The target was a DUF3850 domain-containing protein from Erysipelotrichales, possibly a single domain of it: MCSLQVDSQYFDKICNGVINHLVVCKEEGIEQGDCVSLRKLGKTNISCVVKVEYVDCEGSGVDENYCILGVKRI

The starting binder was an antibody Fv: VH: QVQLVQSGAEVKKPGSSVKVSCKASGGTFKIAMISWVRQAPGQGLEYLGYIIVFHGITRYNQKFKGRVTITADKSTSTAYMELSSLRSEDTAVYYCARGGTRKKDSGGFAYWGQGTMVTVSS VL: DVVMTQSPLSLPVTLGQPASISCRSSQSLLRSDGDNYLYWFQQRPGQSPRRLIYKGSNRSSGVPDRFSGSGSGTDFTLKISRVEAEDVGVYYCMQSLQLPRTFGQGTKLEIK

Co-folded model of the target and the binder:
Amino acid sequence: MCSLQVDSQYFDKICNGVINHLVVCKEEGIEQGDCVSLRKLGKTNISCVVKVEYVDCEGSGVDENYCILGVKRI
Amino acid sequence: QVQLVQSGAEVKKPGSSVKVSCKASGGTFKIAMISWVRQAPGQGLEYLGYIIVFHGITRYNQKFKGRVTITADKSTSTAYMELSSLRSEDTAVYYCARGGTRKKDSGGFAYWGQGTMVTVSS
Amino acid sequence: DVVMTQSPLSLPVTLGQPASISCRSSQSLLRSDGDNYLYWFQQRPGQSPRRLIYKGSNRSSGVPDRFSGSGSGTDFTLKISRVEAEDVGVYYCMQSLQLPRTFGQGTKLEIK
Repeated sequence: MCSLQVDSQYFDKICNGVINHLVVCKEEGIEQGDCVSLRKLGKTNISCVVKVEYVDCEGSGVDENYCILGVKRI
Repeated sequence: QVQLVQSGAEVKKPGSSVKVSCKASGGTFKIAMISWVRQAPGQGLEYLGYIIVFHGITRYNQKFKGRVTITADKSTSTAYMELSSLRSEDTAVYYCARGGTRKKDSGGFAYWGQGTMVTVSS
Repeated sequence: DVVMTQSPLSLPVTLGQPASISCRSSQSLLRSDGDNYLYWFQQRPGQSPRRLIYKGSNRSSGVPDRFSGSGSGTDFTLKISRVEAEDVGVYYCMQSLQLPRTFGQGTKLEIK
């Protein structure tokens, strides 16, 4: 399971369902259906798990080295 | 035009920490991916890790086993790399780099900082 | 980690002559999107690295057309059609398919 450390404010928004998107480096190789563990920056034991519902690596008008993941807490 | 300007050279003792800054201009910082690379004297390039500024997502080369911490401050458009528990083999020039901002010039390491020499000696 | 192997490591060249640098990766750099995630950098003496080629064969903005990249999968080549004095420096390949990103050892180009 891939594990990512996220800024505390965005961690809270994602894990509480306020925001359902993540921006990741293409090299992470994250695919639809993967589970990702999110860790809260500044806390060593606060995490939540999200499921990747879709992956979009063809975004436009922005830096081409990332993918956008649609995520949902499980 | 994207520019990356790094903090000045540092001399450190073994066991201490160093924090190098990388101030970005000329691009949208909040959506940038900032990478860090080092080069020991007379040696090749070695990847340290990155930050995706928007969410604060970081990845580190496992070779450094938690000694590297990469952060960003959106309000000052500045990324930081901190290396702890310094050893003499950490003596190197440290670079920050950023990916391209245009379709034709896409991909990693399109823009590089000037480098920061960190010398670790007793 | 993906291992990147360059040859030669030292390349003395006469001004105006062509130069060729090889880079081999321990596994294919071809991603499912059809791109090879292989990059070439030039580092002139005392300077930061400068990206020359991205995704195997695309020249970065401002790079002279005497530089070209070719190859696919595991075997890649950087060519300089006519070497000029300002081309002196060290050349690195890098893969960006898998983390950590990894570099070749470098090829030092010198004018003989």

Residues are numbered sequentially along each chain, not by an antibody convention. All structures and binding effects described here were computed, and none was measured.

The site combined a largely hydrophobic strand, Leu22 to Cys25, with the strand around Gln5 and two acidic patches: helical Glu27 and Glu28, and loop residues Asp63 and Glu64. At the start, heavy-chain CDR-H2 lay against the hydrophobic strand and reached Glu28, CDR-H3 met the acidic loop, and light-chain CDR-L3 held Glu27.

## Step 1: light-chain Arg31

With light-chain Arg31 to Tyr, predicted affinity for the target was lower than that of the parent, here the starting design. This CDR-L1 arginine had only grazed target Lys26, and the variant could not be placed with confidence. So faint a contact did not explain the loss. Arginine stayed.

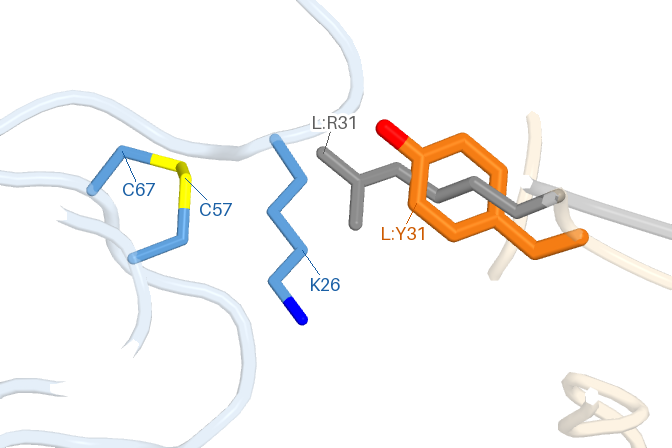
Light-chain Arg31 to Tyr, with the old side chain in gray, the new one in orange, and target Lys26, Cys57 and Cys67 in blue. Dashes in these pictures mark polar contacts in a single prediction; the text goes by what most predictions agree on, which may be fewer bonds.

## Step 2: heavy-chain Thr58 and Gly99

The binder with heavy-chain Thr58 to His and Gly99 to Asp was predicted to outbind the parent. In CDR-H2, His58 turned a marginal contact with target Gln5 into packing and a hydrogen bond. In CDR-H3, Asp99 rested against target Asn65, which glycine had only brushed, and neighbouring Gly100 gained a backbone hydrogen bond to that asparagine. Heavy-chain Arg98 lost its salt bridge to target Asp63.

The new contacts may have outweighed the losses, but neither substitution could be credited alone. Both were carried forward.

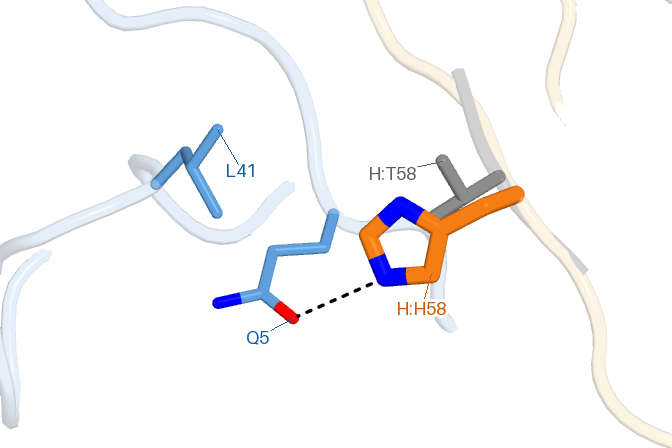
Heavy-chain Thr58 to His, with target Gln5 and Leu41.

## Step 3: heavy-chain Asp99

Given heavy-chain Asp99 to Lys, the variant was expected to fall far short of the parent in binding. Aspartate had lain against target Asn65, whereas lysine yielded no reliable pose. A positive charge might seem suited to the acidic loop, but the long side chain perhaps did not fit at the base of CDR-H3. Asp99 was kept.

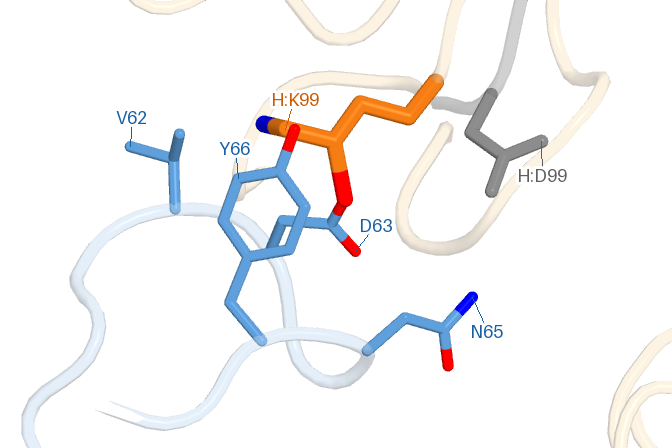
Heavy-chain Asp99 to Lys, with target Val62, Asp63, Asn65 and Tyr66.

## Step 4: heavy-chain His58

Heavy-chain His58 to Ser brought an improvement in predicted binding. Serine gave up the ring's packing against target Gln5, but kept a hydrogen bond to it and added another between the two backbones. Heavy-chain framework residue Tyr60 also bonded to Gln5.

The small polar side chain probably let the backbones pair, offsetting contacts lost elsewhere with target Tyr10, Val23 and Glu64. This variant became the parent.

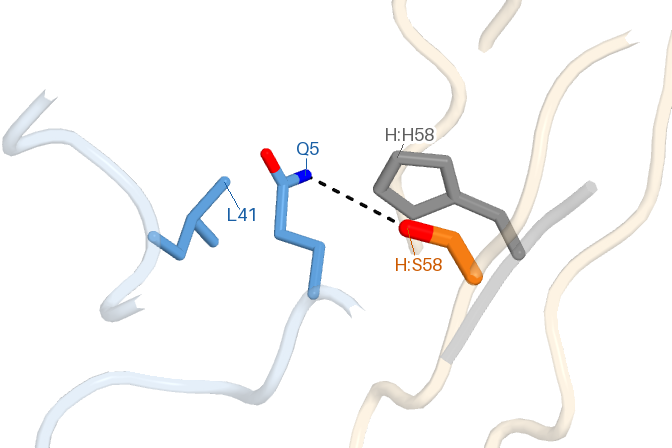
Heavy-chain His58 to Ser, with target Gln5 and Leu41.

## Step 5: light-chain Arg31

Introducing light-chain Arg31 to Tyr into this newer parent sharply lowered its computed affinity. The arginine now lay against target Lys26 and hydrogen-bonded to its backbone, while the tyrosine variant again had no dependable pose. With more contact to lose than in step 1, a larger penalty was plausible. The substitution was dropped.

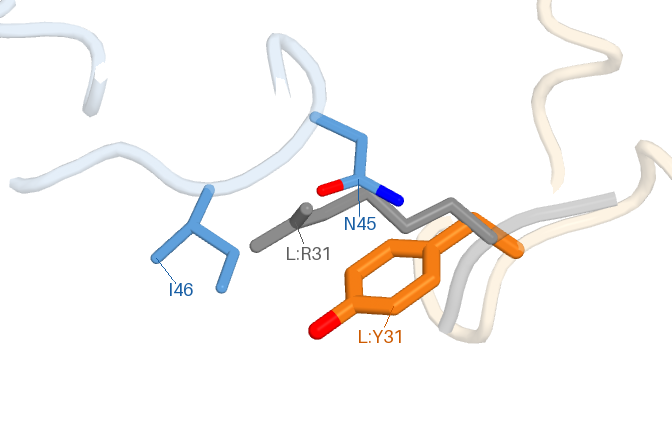
Light-chain Arg31 to Tyr, with the old binder laid onto the new pose and target Asn45 and Ile46 drawn.

## Step 6: light-chain Arg31

After light-chain Arg31 to Trp, modelled binding deteriorated greatly. Arginine's packing and hydrogen bond at target Lys26 gave way to a complex too uncertain to interpret. Together with the tyrosine results, this suggested that a rigid aromatic ring was a poor replacement for a flexible, charged hydrogen-bond donor here. The parent was retained.

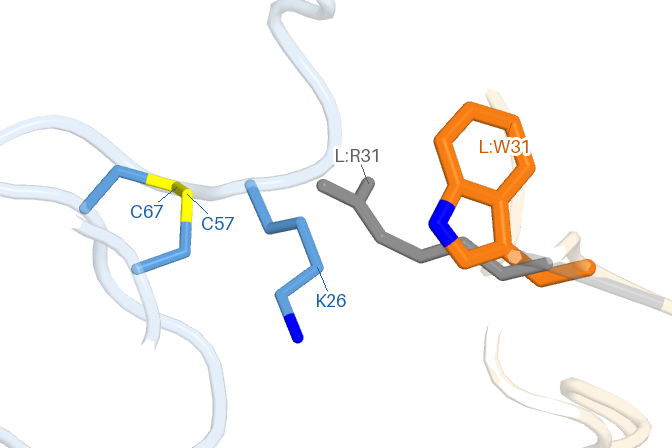
Light-chain Arg31 to Trp, with target Lys26, Cys57 and Cys67.

## Step 7: heavy-chain Ser106

The heavy-chain Ser106 to Leu variant had a lower predicted affinity than the parent. This CDR-H3 serine had sat against target Glu64 and hydrogen-bonded to it. Leucine only skimmed Glu64 and Asn65, and heavy-chain Gly100 lost its backbone bond to Asn65.

A larger, nonpolar side chain probably suited the acidic loop less well than a hydroxyl, even though new hydrogen bonds formed elsewhere. Ser106 stayed.

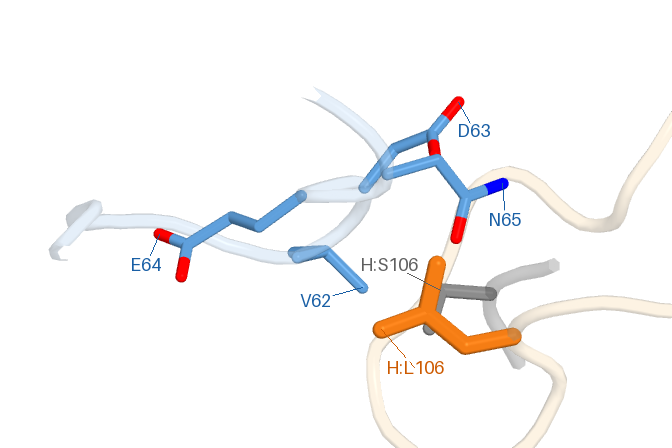
Heavy-chain Ser106 to Leu, with target Val62, Asp63, Glu64 and Asn65.

## Step 8: heavy-chain Tyr50

The binder with heavy-chain Tyr50 to Met underperformed the parent in predicted binding. This CDR-H2 tyrosine had done two jobs, covering target Cys25 and hydrogen-bonding to target Glu28. Methionine hardly reached either, presumably because it lacked both the broad ring and the hydroxyl at its tip. Tyrosine was kept.

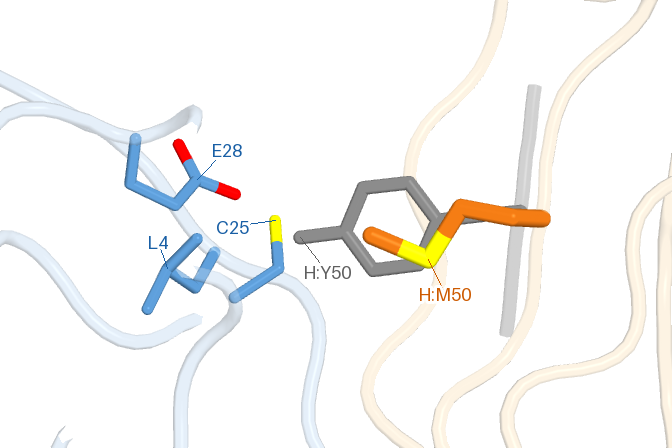
Heavy-chain Tyr50 to Met, with target Leu4, Cys25 and Glu28.

## Step 9: heavy-chain Arg59 and Asp99

Given heavy-chain Arg59 to Met and Asp99 to Thr, the variant was expected to bind far less well than the parent. Arg59 in CDR-H2 had packed against target Glu28 and formed a salt bridge with it, while Asp99 by now made only glancing contact with target Asn65.

No trustworthy pose emerged. Removing the salt bridge may have contributed, but the two effects could not be separated. Neither substitution was kept.

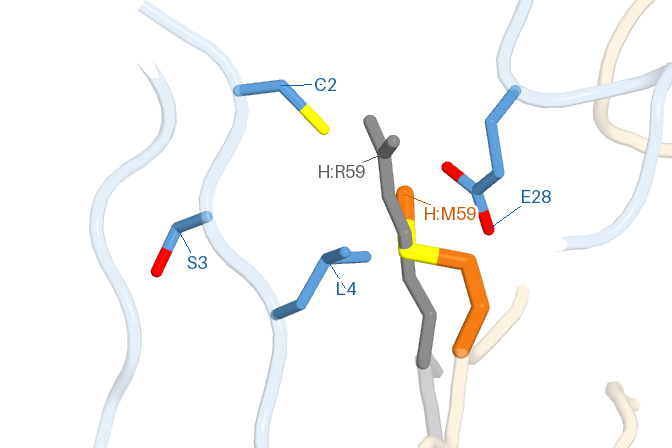
Heavy-chain Arg59 to Met, with target Cys2, Ser3, Leu4 and Glu28.

## Step 10: heavy-chain Ile57

Heavy-chain Ile57 to Val gave an improvement in computed binding. At this CDR-H2 position, both residues nestled against target Leu4 and Leu22, so the contacts did not explain the gain. Valine preserved the branched, hydrophobic character suited to those leucines and, being a carbon smaller, may have fitted more easily. It was carried forward.

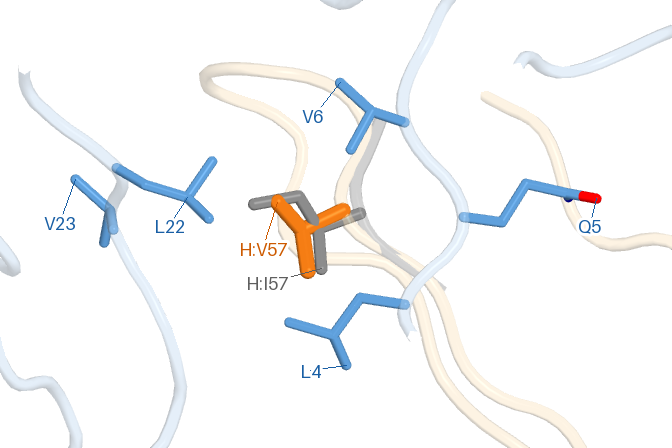
Heavy-chain Ile57 to Val, with target Leu4, Gln5, Val6, Leu22 and Val23.

## Step 11: heavy-chain Ile31

Introducing heavy-chain Ile31 to Lys left predicted affinity about where it was. This CDR-H1 position hydrogen-bonded to target Tyr66 through its own backbone both before and after, which probably explained why such different side chains served equally. The parent kept isoleucine.

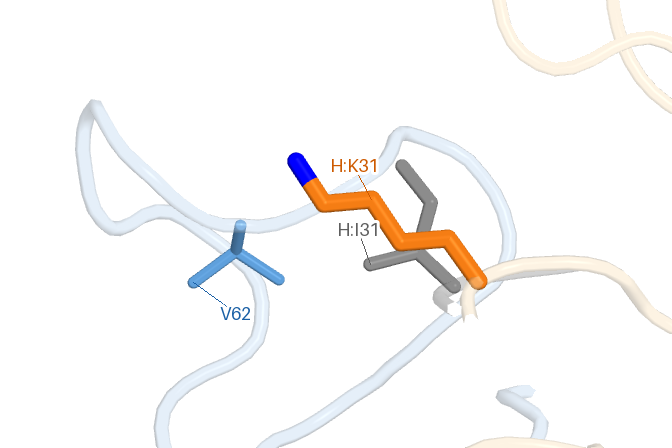
Heavy-chain Ile31 to Lys, with target Val62.

## Step 12: heavy-chain Ile52

After heavy-chain Ile52 to Met, modelled binding improved. Isoleucine had packed against target Val24, Cys25 and Tyr66, and methionine kept only Cys25 and Tyr66. Heavy-chain Met33 also lost its contact with Tyr66. Further along CDR-H2, however, His55 regained a hydrogen bond to the backbone of target Val23, and heavy-chain Gly56 paired its backbone with that of target Asp7.

The flexible, unbranched side chain may have let the loop settle into better hydrogen bonding. This variant became the parent.

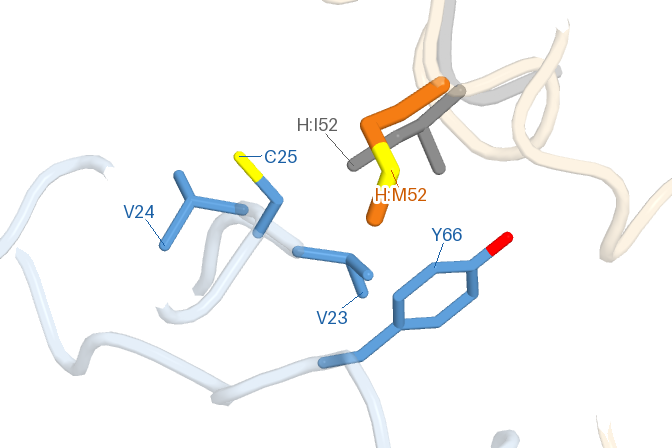
Heavy-chain Ile52 to Met, with target Val23, Val24, Cys25 and Tyr66.

## Step 13: heavy-chain Phe54

For the heavy-chain Phe54 to Ala variant, computed affinity was lower than the parent's. Both residues contacted target Val23 from CDR-H2, so no lost partner accounted for the decline. A methyl group probably buried less of this hydrophobic surface than a phenyl ring did. Phe54 stayed.

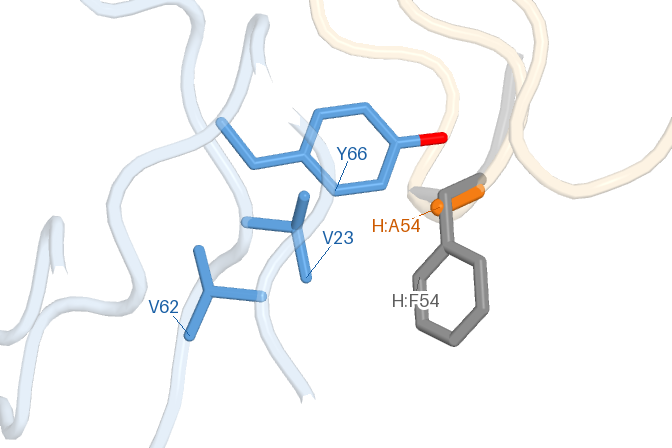
Heavy-chain Phe54 to Ala, with target Val23, Val62 and Tyr66.

## Step 14: heavy-chain Tyr50

The binder with heavy-chain Tyr50 to Ile was predicted to underperform the parent by a wide margin. The packing on target Cys25 and the hydrogen bond to Glu28 both vanished, leaving isoleucine without a consistent partner. New contacts from heavy-chain Met33 and Ser106 did not compensate.

As with methionine, hydrophobicity alone seemed insufficient, and the shorter, branched isoleucine probably had even less reach. Tyrosine was retained.

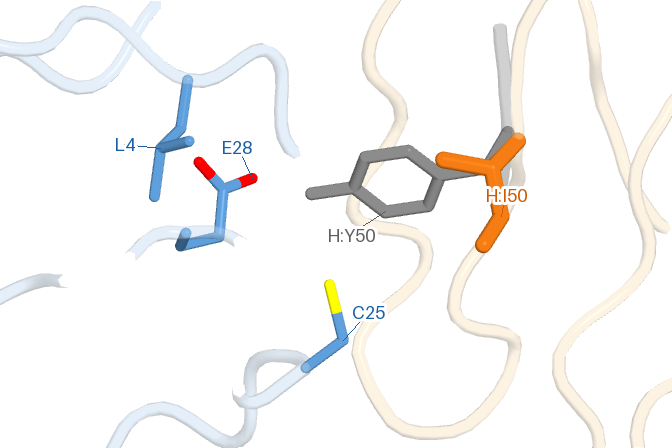
Heavy-chain Tyr50 to Ile, with target Leu4, Cys25 and Glu28.

## Step 15: heavy-chain Arg59

Given heavy-chain Arg59 to Gln, the variant was expected to roughly equal the parent in binding. Glutamine lost the salt bridge but still lay against target Glu28, and it added a hydrogen bond to the backbone of target Ser3. Heavy-chain His55 lost its backbone pairing with target Asp7.

The charge thus appeared dispensable when a polar replacement found another partner, a caution against blaming step 9 on the salt bridge alone. Arg59 stayed.

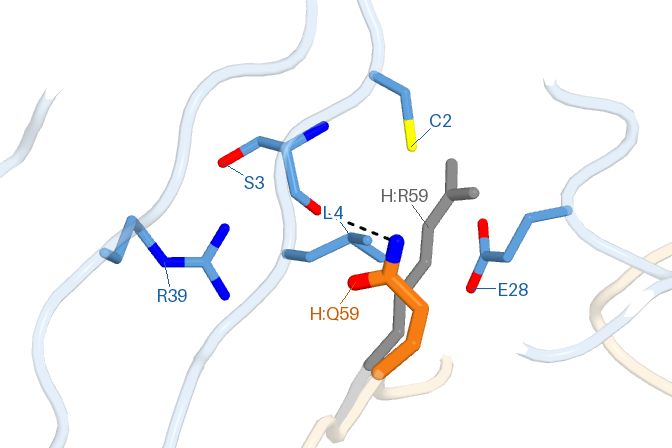
Heavy-chain Arg59 to Gln, with target Cys2, Ser3, Leu4, Glu28 and Arg39.

## Step 16: heavy-chain Arg102

Heavy-chain Arg102 to Asp produced no appreciable shift in predicted binding. The CDR-H3 arginine had only brushed target Glu64, and aspartate made no lasting contact. The position was probably too peripheral for even a charge reversal to matter. The substitution was not adopted.

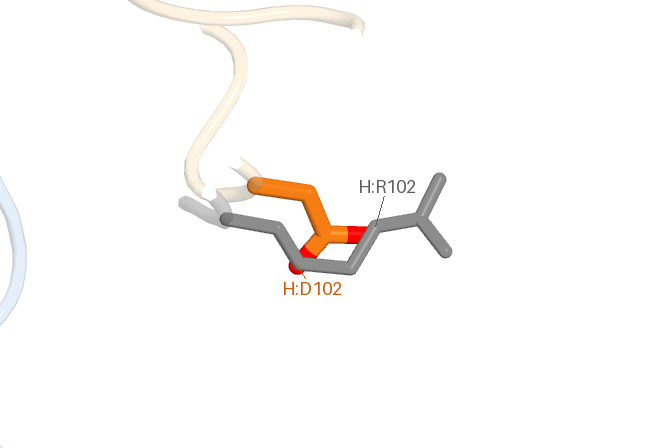
Heavy-chain Arg102 to Asp, with no target residue close enough to be drawn.

## The resulting design

The best design overall was: VH: QVQLVQSGAEVKKPGSSVKVSCKASGGTFKIAMISWVRQAPGQGLEYLGYIMVFHGVSRYNQKFKGRVTITADKSTSTAYMELSSLRSEDTAVYYCARDGTRKKDSGGFAYWGQGTMVTVSS VL: DVVMTQSPLSLPVTLGQPASISCRSSQSLLRSDGDNYLYWFQQRPGQSPRRLIYKGSNRSSGVPDRFSGSGSGTDFTLKISRVEAEDVGVYYCMQSLQLPRTFGQGTKLEIK

It carried heavy-chain Ile52 to Met, Ile57 to Val, Thr58 to Ser and Gly99 to Asp. Its predicted binding was far better than that of the starting design, with moderate confidence in the modelled interface.

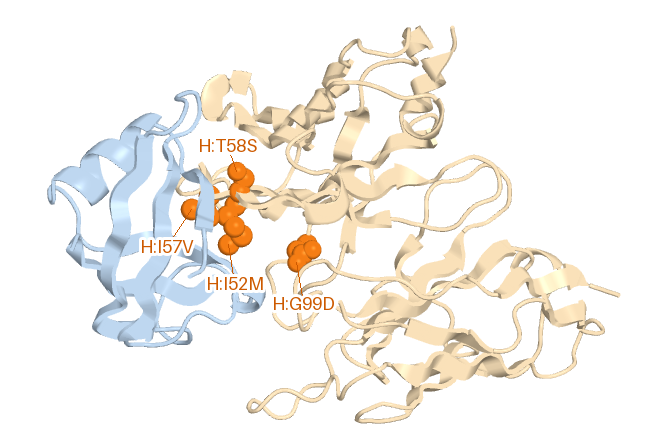
The whole final complex, with the target in pale blue, the binder in pale orange, and side chains that differ from the start as orange spheres.

## What the target wanted

The predictions favored an interface carried by heavy-chain CDR-H2. Tyr50 supplied a ring for target Cys25 and a hydroxyl for target Glu28. The hydrophobic surface suited a flexible methionine at heavy-chain position 52, a bulky phenylalanine at 54 and a compact valine at 57. A small polar serine at 58 accompanied backbone pairing with target Gln5, and position 59 accepted a long polar residue, either arginine or glutamine.

Outside that loop, the predictions favored keeping light-chain Arg31 beside target Lys26, and serine at heavy-chain 106. Heavy-chain Asp99 belonged to the best design, but its own benefit was never isolated, and it ended near the like charge of target Glu27. Heavy-chain His55 and Gly56 paired with target Asp7, and light-chain Leu99 and Arg101 held target Glu27, though none of these was varied. The substitutions tried at heavy-chain 31 and 102 made little difference.

The predictions argued against aromatics at light-chain 31 and, in the heavy chain, against aliphatic replacements for Tyr50, alanine at 54, lysine at 99, leucine at 106, and methionine at 59 combined with threonine at 99. Acidic as the site was, they favored close fit and backbone hydrogen bonding over added positive charge.